Interviewer: A lone tryptophan sits on one helix of our target, the HPt domain-containing protein from Candidatus Moranbacteria bacterium CG23_combo_of_CG06-09_8_20_14_all_35_22.

The target sequence is: MNKKEKLSEIIRNSTLNDFDKNMWFVFIQSVNDEQIIPLLELLREDTTENLEIITHNLKQKIKLAGNNHLKNAQEIVDEELKIIEEKLSKE

The starting nanobody is: EVQLVESGGGLVQAGESLRLSCAASGSTDDILRMGWYRQPPGKQREGVAAIYYTGRTKYAESVKGRFAISKANAKNTVYLQMNSLRPEDTAVYYCKVHQLFGAYWGQGTQVTVSS

The two are predicted to dock like this:
Amino acid sequence: MNKKEKLSEIIRNSTLNDFDKNMWFVFIQSVNDEQIIPLLELLREDTTENLEIITHNLKQKIKLAGNNHLKNAQEIVDEELKIIEEKLSKE
Amino acid sequence: EVQLVESGGGLVQAGESLRLSCAASGSTDDILRMGWYRQPPGKQREGVAAIYYTGRTKYAESVKGRFAISKANAKNTVYLQMNSLRPEDTAVYYCKVHQLFGAYWGQGTQVTVSS
């Protein structure tokens, strides 16, 4: 199982709400396996608590992104949040 | 990228104290967790203590009540106060930083506790 599949399985089986789970699934597609390794290391140590901490940190960082070389980062996050909400309404 | 420099190791007698420091430099805006690991002679590296950006701390059971981790936010520096040292605490101590999308190790500092 590759790193993305392993992280996706952890998210799927977690107690996160559907909005946060879908945010994770959308975000995972924008990263590579090398970027995921540190997250998996933390989740192995304490899956439930560390997932909550990491999720909170991720949401804050997505919200704060917004300069020119990341000028689309806030738009992408806003658009991804809209997509996540649309997926949740269908499910 | 983050560079880590540990300091404060040395040779001490059992029952004494040491304070380790780990200074982080480079792209430090995105630190999720800083922590200490140790590698005893001939053994695998093991976790010792960690502090999260939220202020939450965690300790290995073998050091609970004897070691304390703290952070100086303005300096991007984490400290490990090691009290009541025992010979089994002898190890190379490594600082590690987790960012959301990266992890970095220091080069290590030797702690030797003689009986």
């Amino acid at each position: 199982m590759n790193k993305k599949e392993k992280l996706s399985e952890i998210i799927r089986n977690s107690t996160l709400n559907d909005f946060d789970k879908n945010m994770w699934f959308v975000f995972i597609q924008s990263v590579n396996d090398e970027q995921i390794i540190p997250l998996l290391e933390l989740l192995r140590e304490d899956t439930t608590e560390n997932l909550e901490i990491i999720t909170h940190n991720l949401k804050q960082k997505i919200k704060l992104a917004g300069n020119n070389h990341l000028k689309n980062a806030q738009e992408i996050v806003d658009e991804e949040l809209k997509i996540i909400e649309e997926k949740l309404s269908k499910e | 990228e983050v560079q880590l420099v540990e300091s404060g190791g040395g040779l001490v007698q059992a029952g004494e104290s040491l304070r380790l420091s780990c200074a982080a430099s480079g792209s430090t805006d995105d630190i999720l967790r800083m922590g200490w690991y140790r590698q005893p002679p001939g053994k695998q590296r093991e976790g010792v203590a960690a502090i999260y950006y939220t202020g939450r701390t965690k300790y290995a059971e073998s050091v609970k009540g004897r070691f304390a981790i703290s952070k100086a936010n303005a300096k991007n520096t984490v400290y490990l106060q090691m009290n009541s040292l025992r010979p089994e605490d002898t190890a190379v101590y490594y600082c590690k930083v987790h960012q959301l999308f990266g992890a970095y190790w220091g080069q290590g500092t030797q702690v030797t506790v003689s009986s």

How do the two meet?

Designer: That tryptophan is W24, counting sequentially along each chain, with no antibody numbering scheme. The nanobody lies across a largely helical surface, where hydrophobic target residues such as F27, L39 and L42 mix with acidic ones such as E41, D46 and E49. Every structure here is computed, and every verdict on binding comes from a prediction, not a measurement. Each mutation is made on the template, the best design so far.

Interviewer: The first round is Y52W, in CDR2. What happens?

Designer: It is predicted to bind better and becomes the template. The tyrosine hydrogen-bonds to target N50 and rests against N50 and I53. Tryptophan gives up that bond but keeps both neighbours and reaches target L42 and I54, so the larger ring probably helps by covering more hydrophobic surface. Several polar contacts also rearrange, with binder R33 and Y37 letting go of target E45.

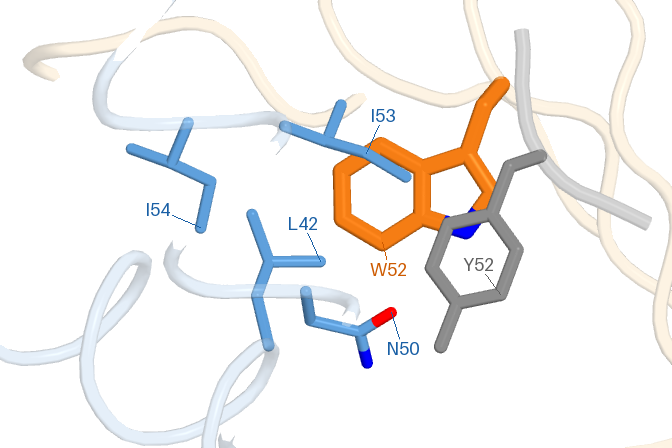
Y52W beside target L42, N50, I53 and I54, with the old side chain gray, the new one orange and target residues blue. These views use one predicted model apiece and draw its polar contacts as dashes; the description keeps to bonds found in a majority of the models.

Interviewer: What about R56N, in the same loop?

Designer: Computed binding stays about level, so the template is unchanged. Arginine forms salt bridges with target D46 and E49 and a hydrogen bond to N50, while asparagine only grazes target I53. Those polar links may be worth little overall because water competes for them.

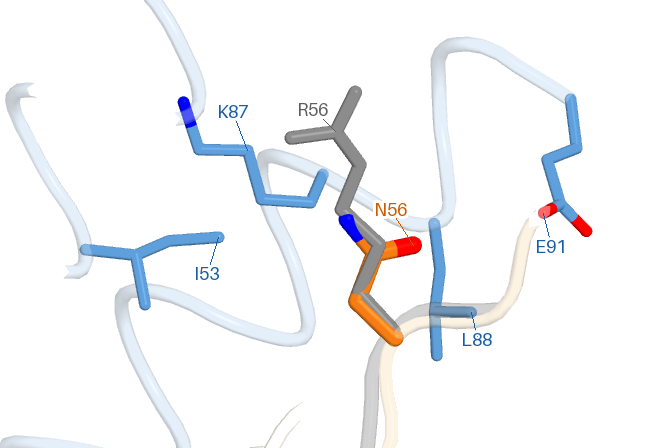
R56N with the old binder laid onto the new pose, showing target I53, K87, L88 and E91.

Interviewer: And F101H, in CDR3?

Designer: That is predicted to bind far worse. Phenylalanine nestles against target F27, V31, Q35 and V77, a mostly hydrophobic patch. The histidine variant cannot be placed reliably, so its contacts are unknown, but a smaller, more polar ring plausibly suits that patch poorly.

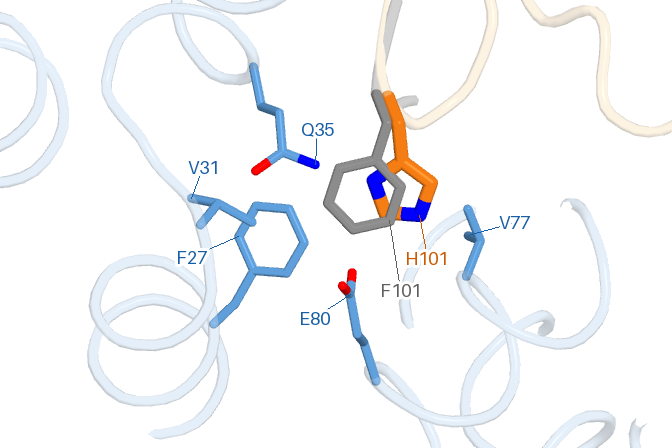
F101H laid onto the earlier design's pose, with target F27, V31, Q35, V77 and E80.

Interviewer: How does K58T, in CDR2, fare?

Designer: Predicted binding is essentially unchanged, and lysine stays. Its salt bridges to target E45 and D46 disappear, and threonine finds no lasting partner. In this template, those charge pairs appear dispensable.

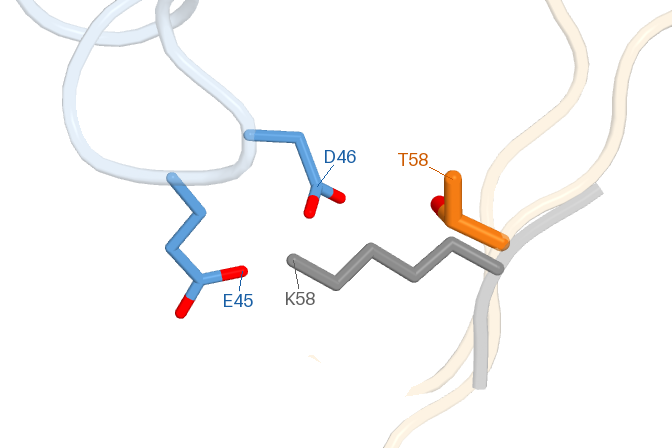
K58T with target E45 and D46.

Interviewer: What does K96R do in CDR3?

Designer: Computed binding goes up, and R96 joins W52 in the template. Both lysine and arginine form a salt bridge with target E41. Arginine's broad, flat charged group may pair better with the carboxylate, though the contacts alone don't explain the gain.

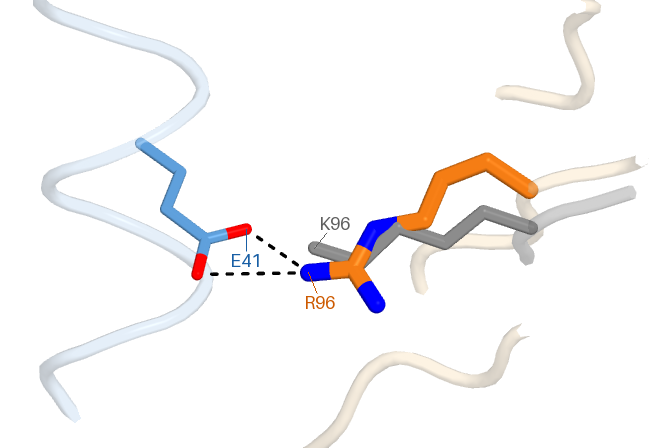
K96R with target E41.

Interviewer: Further along CDR3, what about A103F?

Designer: It is predicted to impair binding. Either side chain lies against target P38, so the ring finds no new partner. Meanwhile binder L100 shifts from target L58 to L39, and binder Y53 loses a hydrogen bond to the backbone of target I53. The extra bulk may nudge the loop out of position.

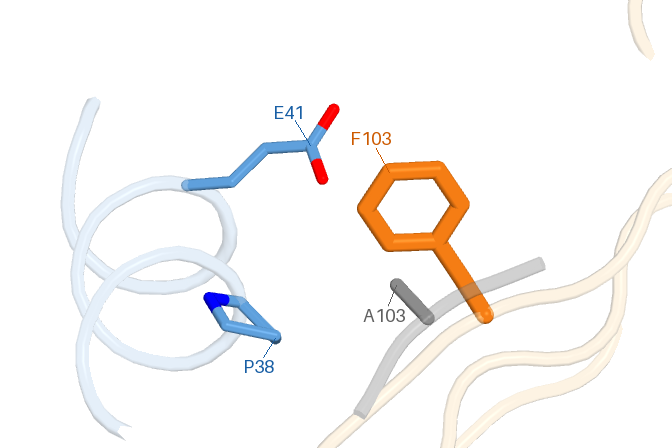
A103F with target P38 and E41.

Interviewer: What comes of R33Q, in CDR1?

Designer: Computed binding goes down. Arginine leans on target L42, which the shorter glutamine hardly reaches. It has no salt bridge in this template, so its value probably lies in its long side chain covering the leucine.

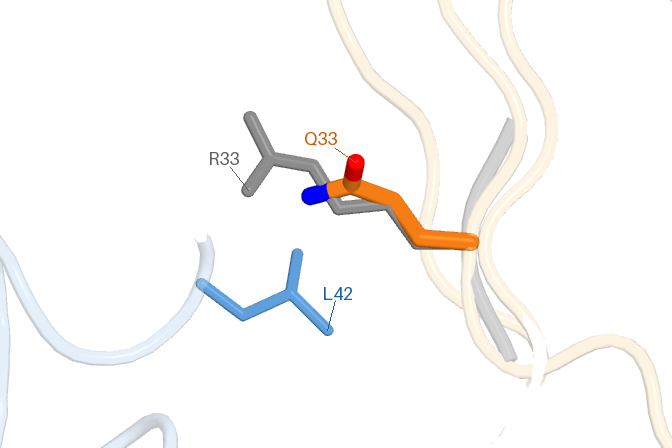
R33Q with target L42.

Interviewer: And the round with L100N, in CDR3?

Designer: The variant is predicted to bind worse. Asparagine keeps leucine's contact with target L58 and adds a hydrogen bond to target N57, while binder K58 loses its bridge to target D46, among other shifts. The new bond may not repay the cost of putting a small polar group in hydrophobic surroundings.

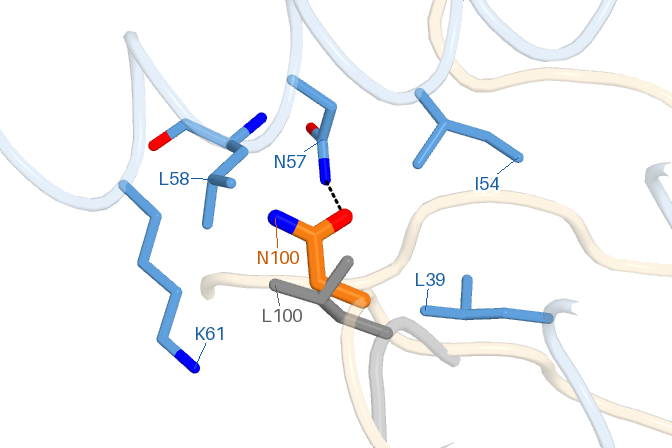
L100N with target L39, I54, N57, L58 and K61.

Interviewer: How about A103V, also in CDR3?

Designer: It is predicted to impair binding, so alanine remains. Valine still touches target P38, and binder L100 again trades target L58 for L39. Two larger residues now give the same shift, which suggests there is little spare room here.

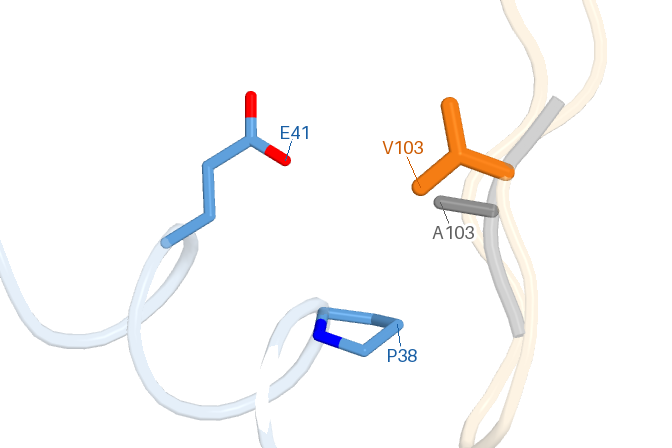
A103V with target P38 and E41.

Interviewer: What happens with L100W?

Designer: It is predicted to bind far better, and the template now carries W52, R96 and W100. Where leucine touches just target L58, tryptophan spans target W24, F27, L39, I54, N57, L58 and K61, and hydrogen-bonds to N57. Asparagine also bonds to N57 without a benefit, so the gain most likely comes from filling a broad hydrophobic pocket between the helices.

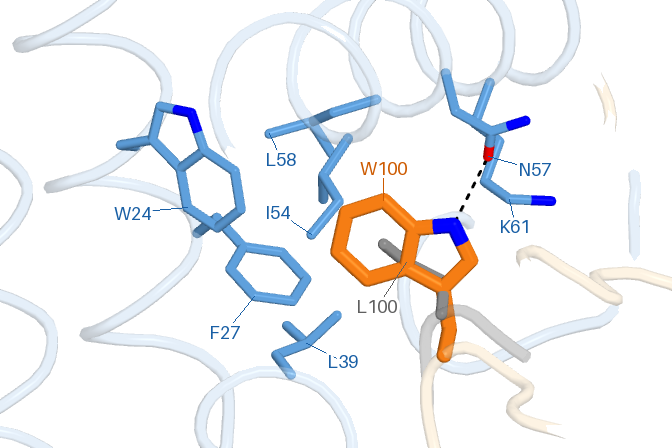
L100W with target W24, F27, L39, I54, N57, L58 and K61.

Interviewer: Back in CDR2, what does K58L do?

Designer: Computed binding drops. In this template lysine pairs with target D46 and E49, and leucine holds on to nothing. Threonine also loses salt bridges but is tolerated, so lost charge is an incomplete explanation. A greasy side chain may suit this acidic edge less well, or the changed template may matter.

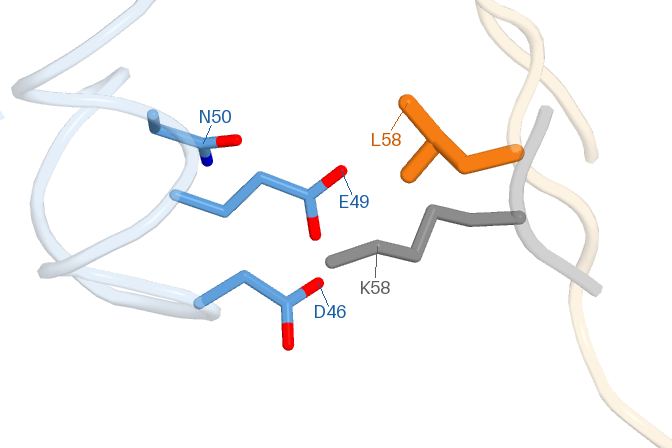
K58L with target D46, E49 and N50.

Interviewer: And G102W, in CDR3?

Designer: That is predicted to impair binding severely. Glycine only brushes target P38, and tryptophan does no more despite its size. Elsewhere binder L32 leaves target L42, while binder R33 and Y37 regain target E45. These changes don't account for so large a loss.

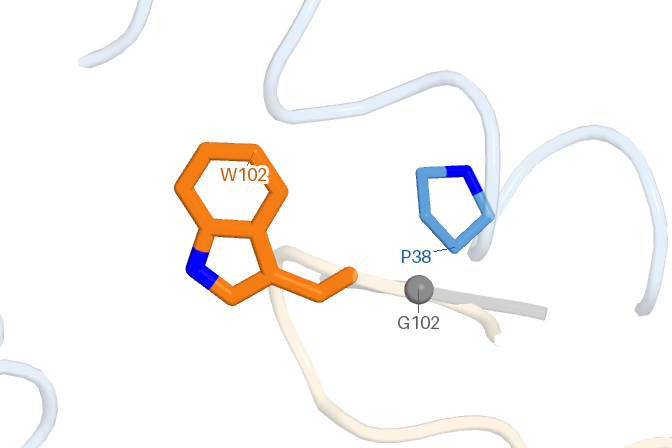
G102W with target P38.

Interviewer: What about G102L at the same spot?

Designer: Computed binding goes down sharply here too. Leucine likewise just skims target P38, with similar shifts around target L42 and E45. Glycine allows backbone shapes that other residues resist, so the loop may need it to position the neighbouring W100 and F101.

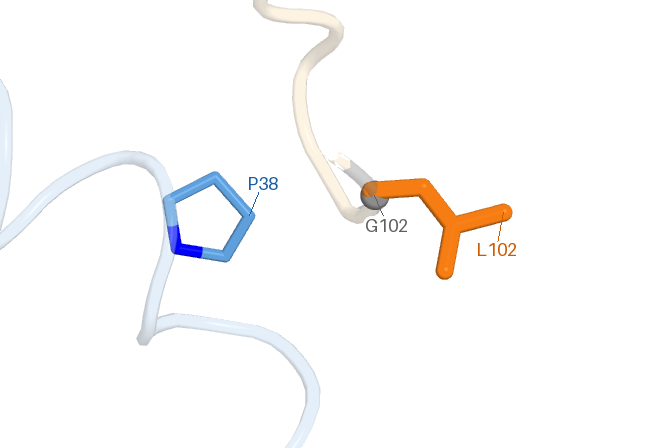
G102L with target P38.

Interviewer: How does H98L, in CDR3, turn out?

Designer: It is predicted to bind much worse. Histidine fits against target P38, E41 and L42 and hydrogen-bonds to E41. Leucine still touches E41 and L42 but loses both the bond and P38, and some CDR2 polar contacts change as well. This spot seems to suit a ring that can both pack and donate a hydrogen bond.

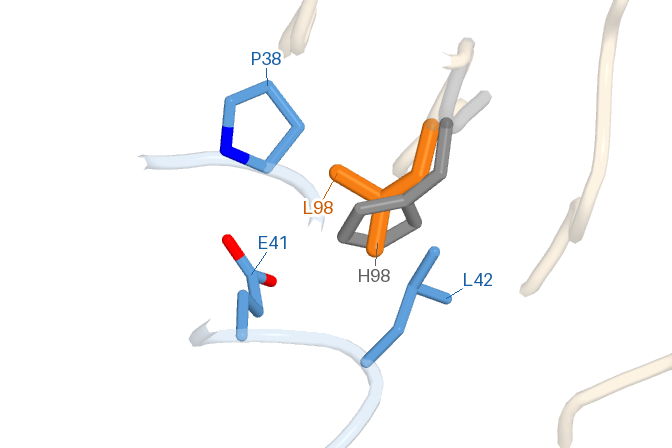
H98L with target P38, E41 and L42.

Interviewer: What is the result for Y53N, in CDR2?

Designer: Computed binding hardly moves, and the template keeps tyrosine. Its ring lies along target I53, H56 and N57, with hydrogen bonds to the backbone of I53 and N57. Asparagine makes only a bond to N57, and binder W100 loses its contact with target W24 and its bond to N57. Renewed links from binder R33 and Y37 to target E45 may compensate, but that is uncertain.

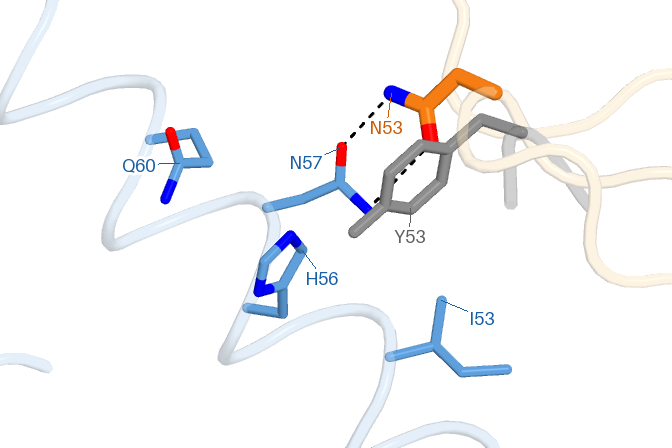
Y53N with target I53, H56, N57 and Q60.

Interviewer: And D30P, in CDR1?

Designer: The mutation is predicted to impair binding. Aspartate sits against target K61 and forms a salt bridge with it, whereas proline scarcely meets it. The lost charge pair is a likely cause, although proline's rigid backbone could also disturb the loop.

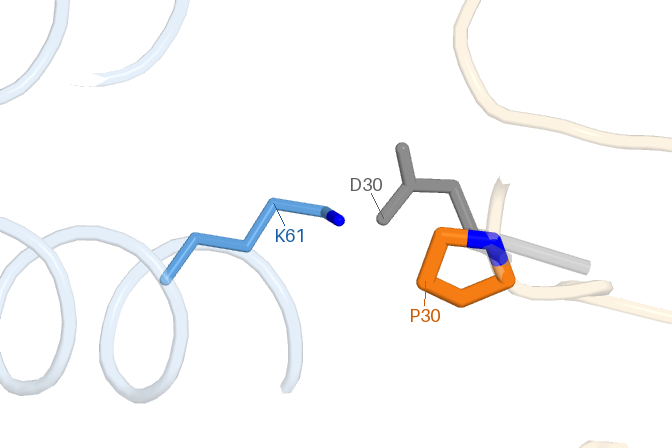
D30P with target K61.

Interviewer: Which design comes out best overall?

Designer: The one carrying Y52W, K96R and L100W, which is predicted to bind far better than the starting nanobody and has a confidently modelled interface.

Its sequence is: EVQLVESGGGLVQAGESLRLSCAASGSTDDILRMGWYRQPPGKQREGVAAIWYTGRTKYAESVKGRFAISKANAKNTVYLQMNSLRPEDTAVYYCRVHQWFGAYWGQGTQVTVSS

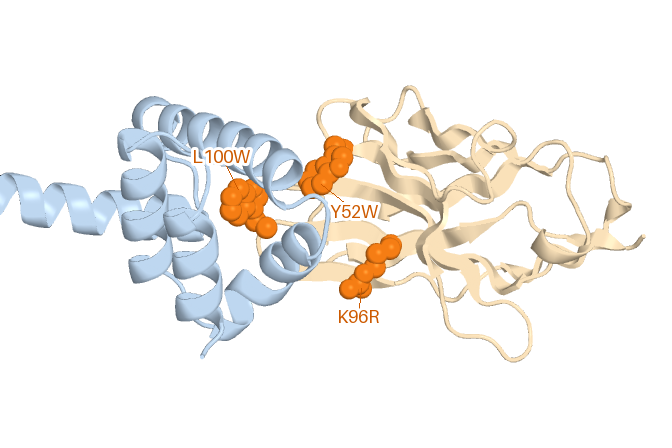
The whole final complex, with the target pale blue, the binder pale orange and the side chains from Y52W, K96R and L100W as orange spheres.

Interviewer: So what does this target want from a binder?

Designer: The predictions favor large aromatic side chains on its hydrophobic surface: binder W100 in the pocket by target W24 and L58, binder F101 against target F27 and V31, and binder W52 over target L42 and I54. Around them, they favor binder H98 and R96 as polar partners for target E41, the long binder R33 across target L42, and the acidic binder D30 facing target K61.

Binder positions 53, 56 and 58 each tolerate a smaller polar residue, though leucine at 58 is disfavored. The changes to avoid, by these predictions, are smaller polar side chains at binder positions 100 and 101, leucine in place of H98, and added bulk at G102 or A103.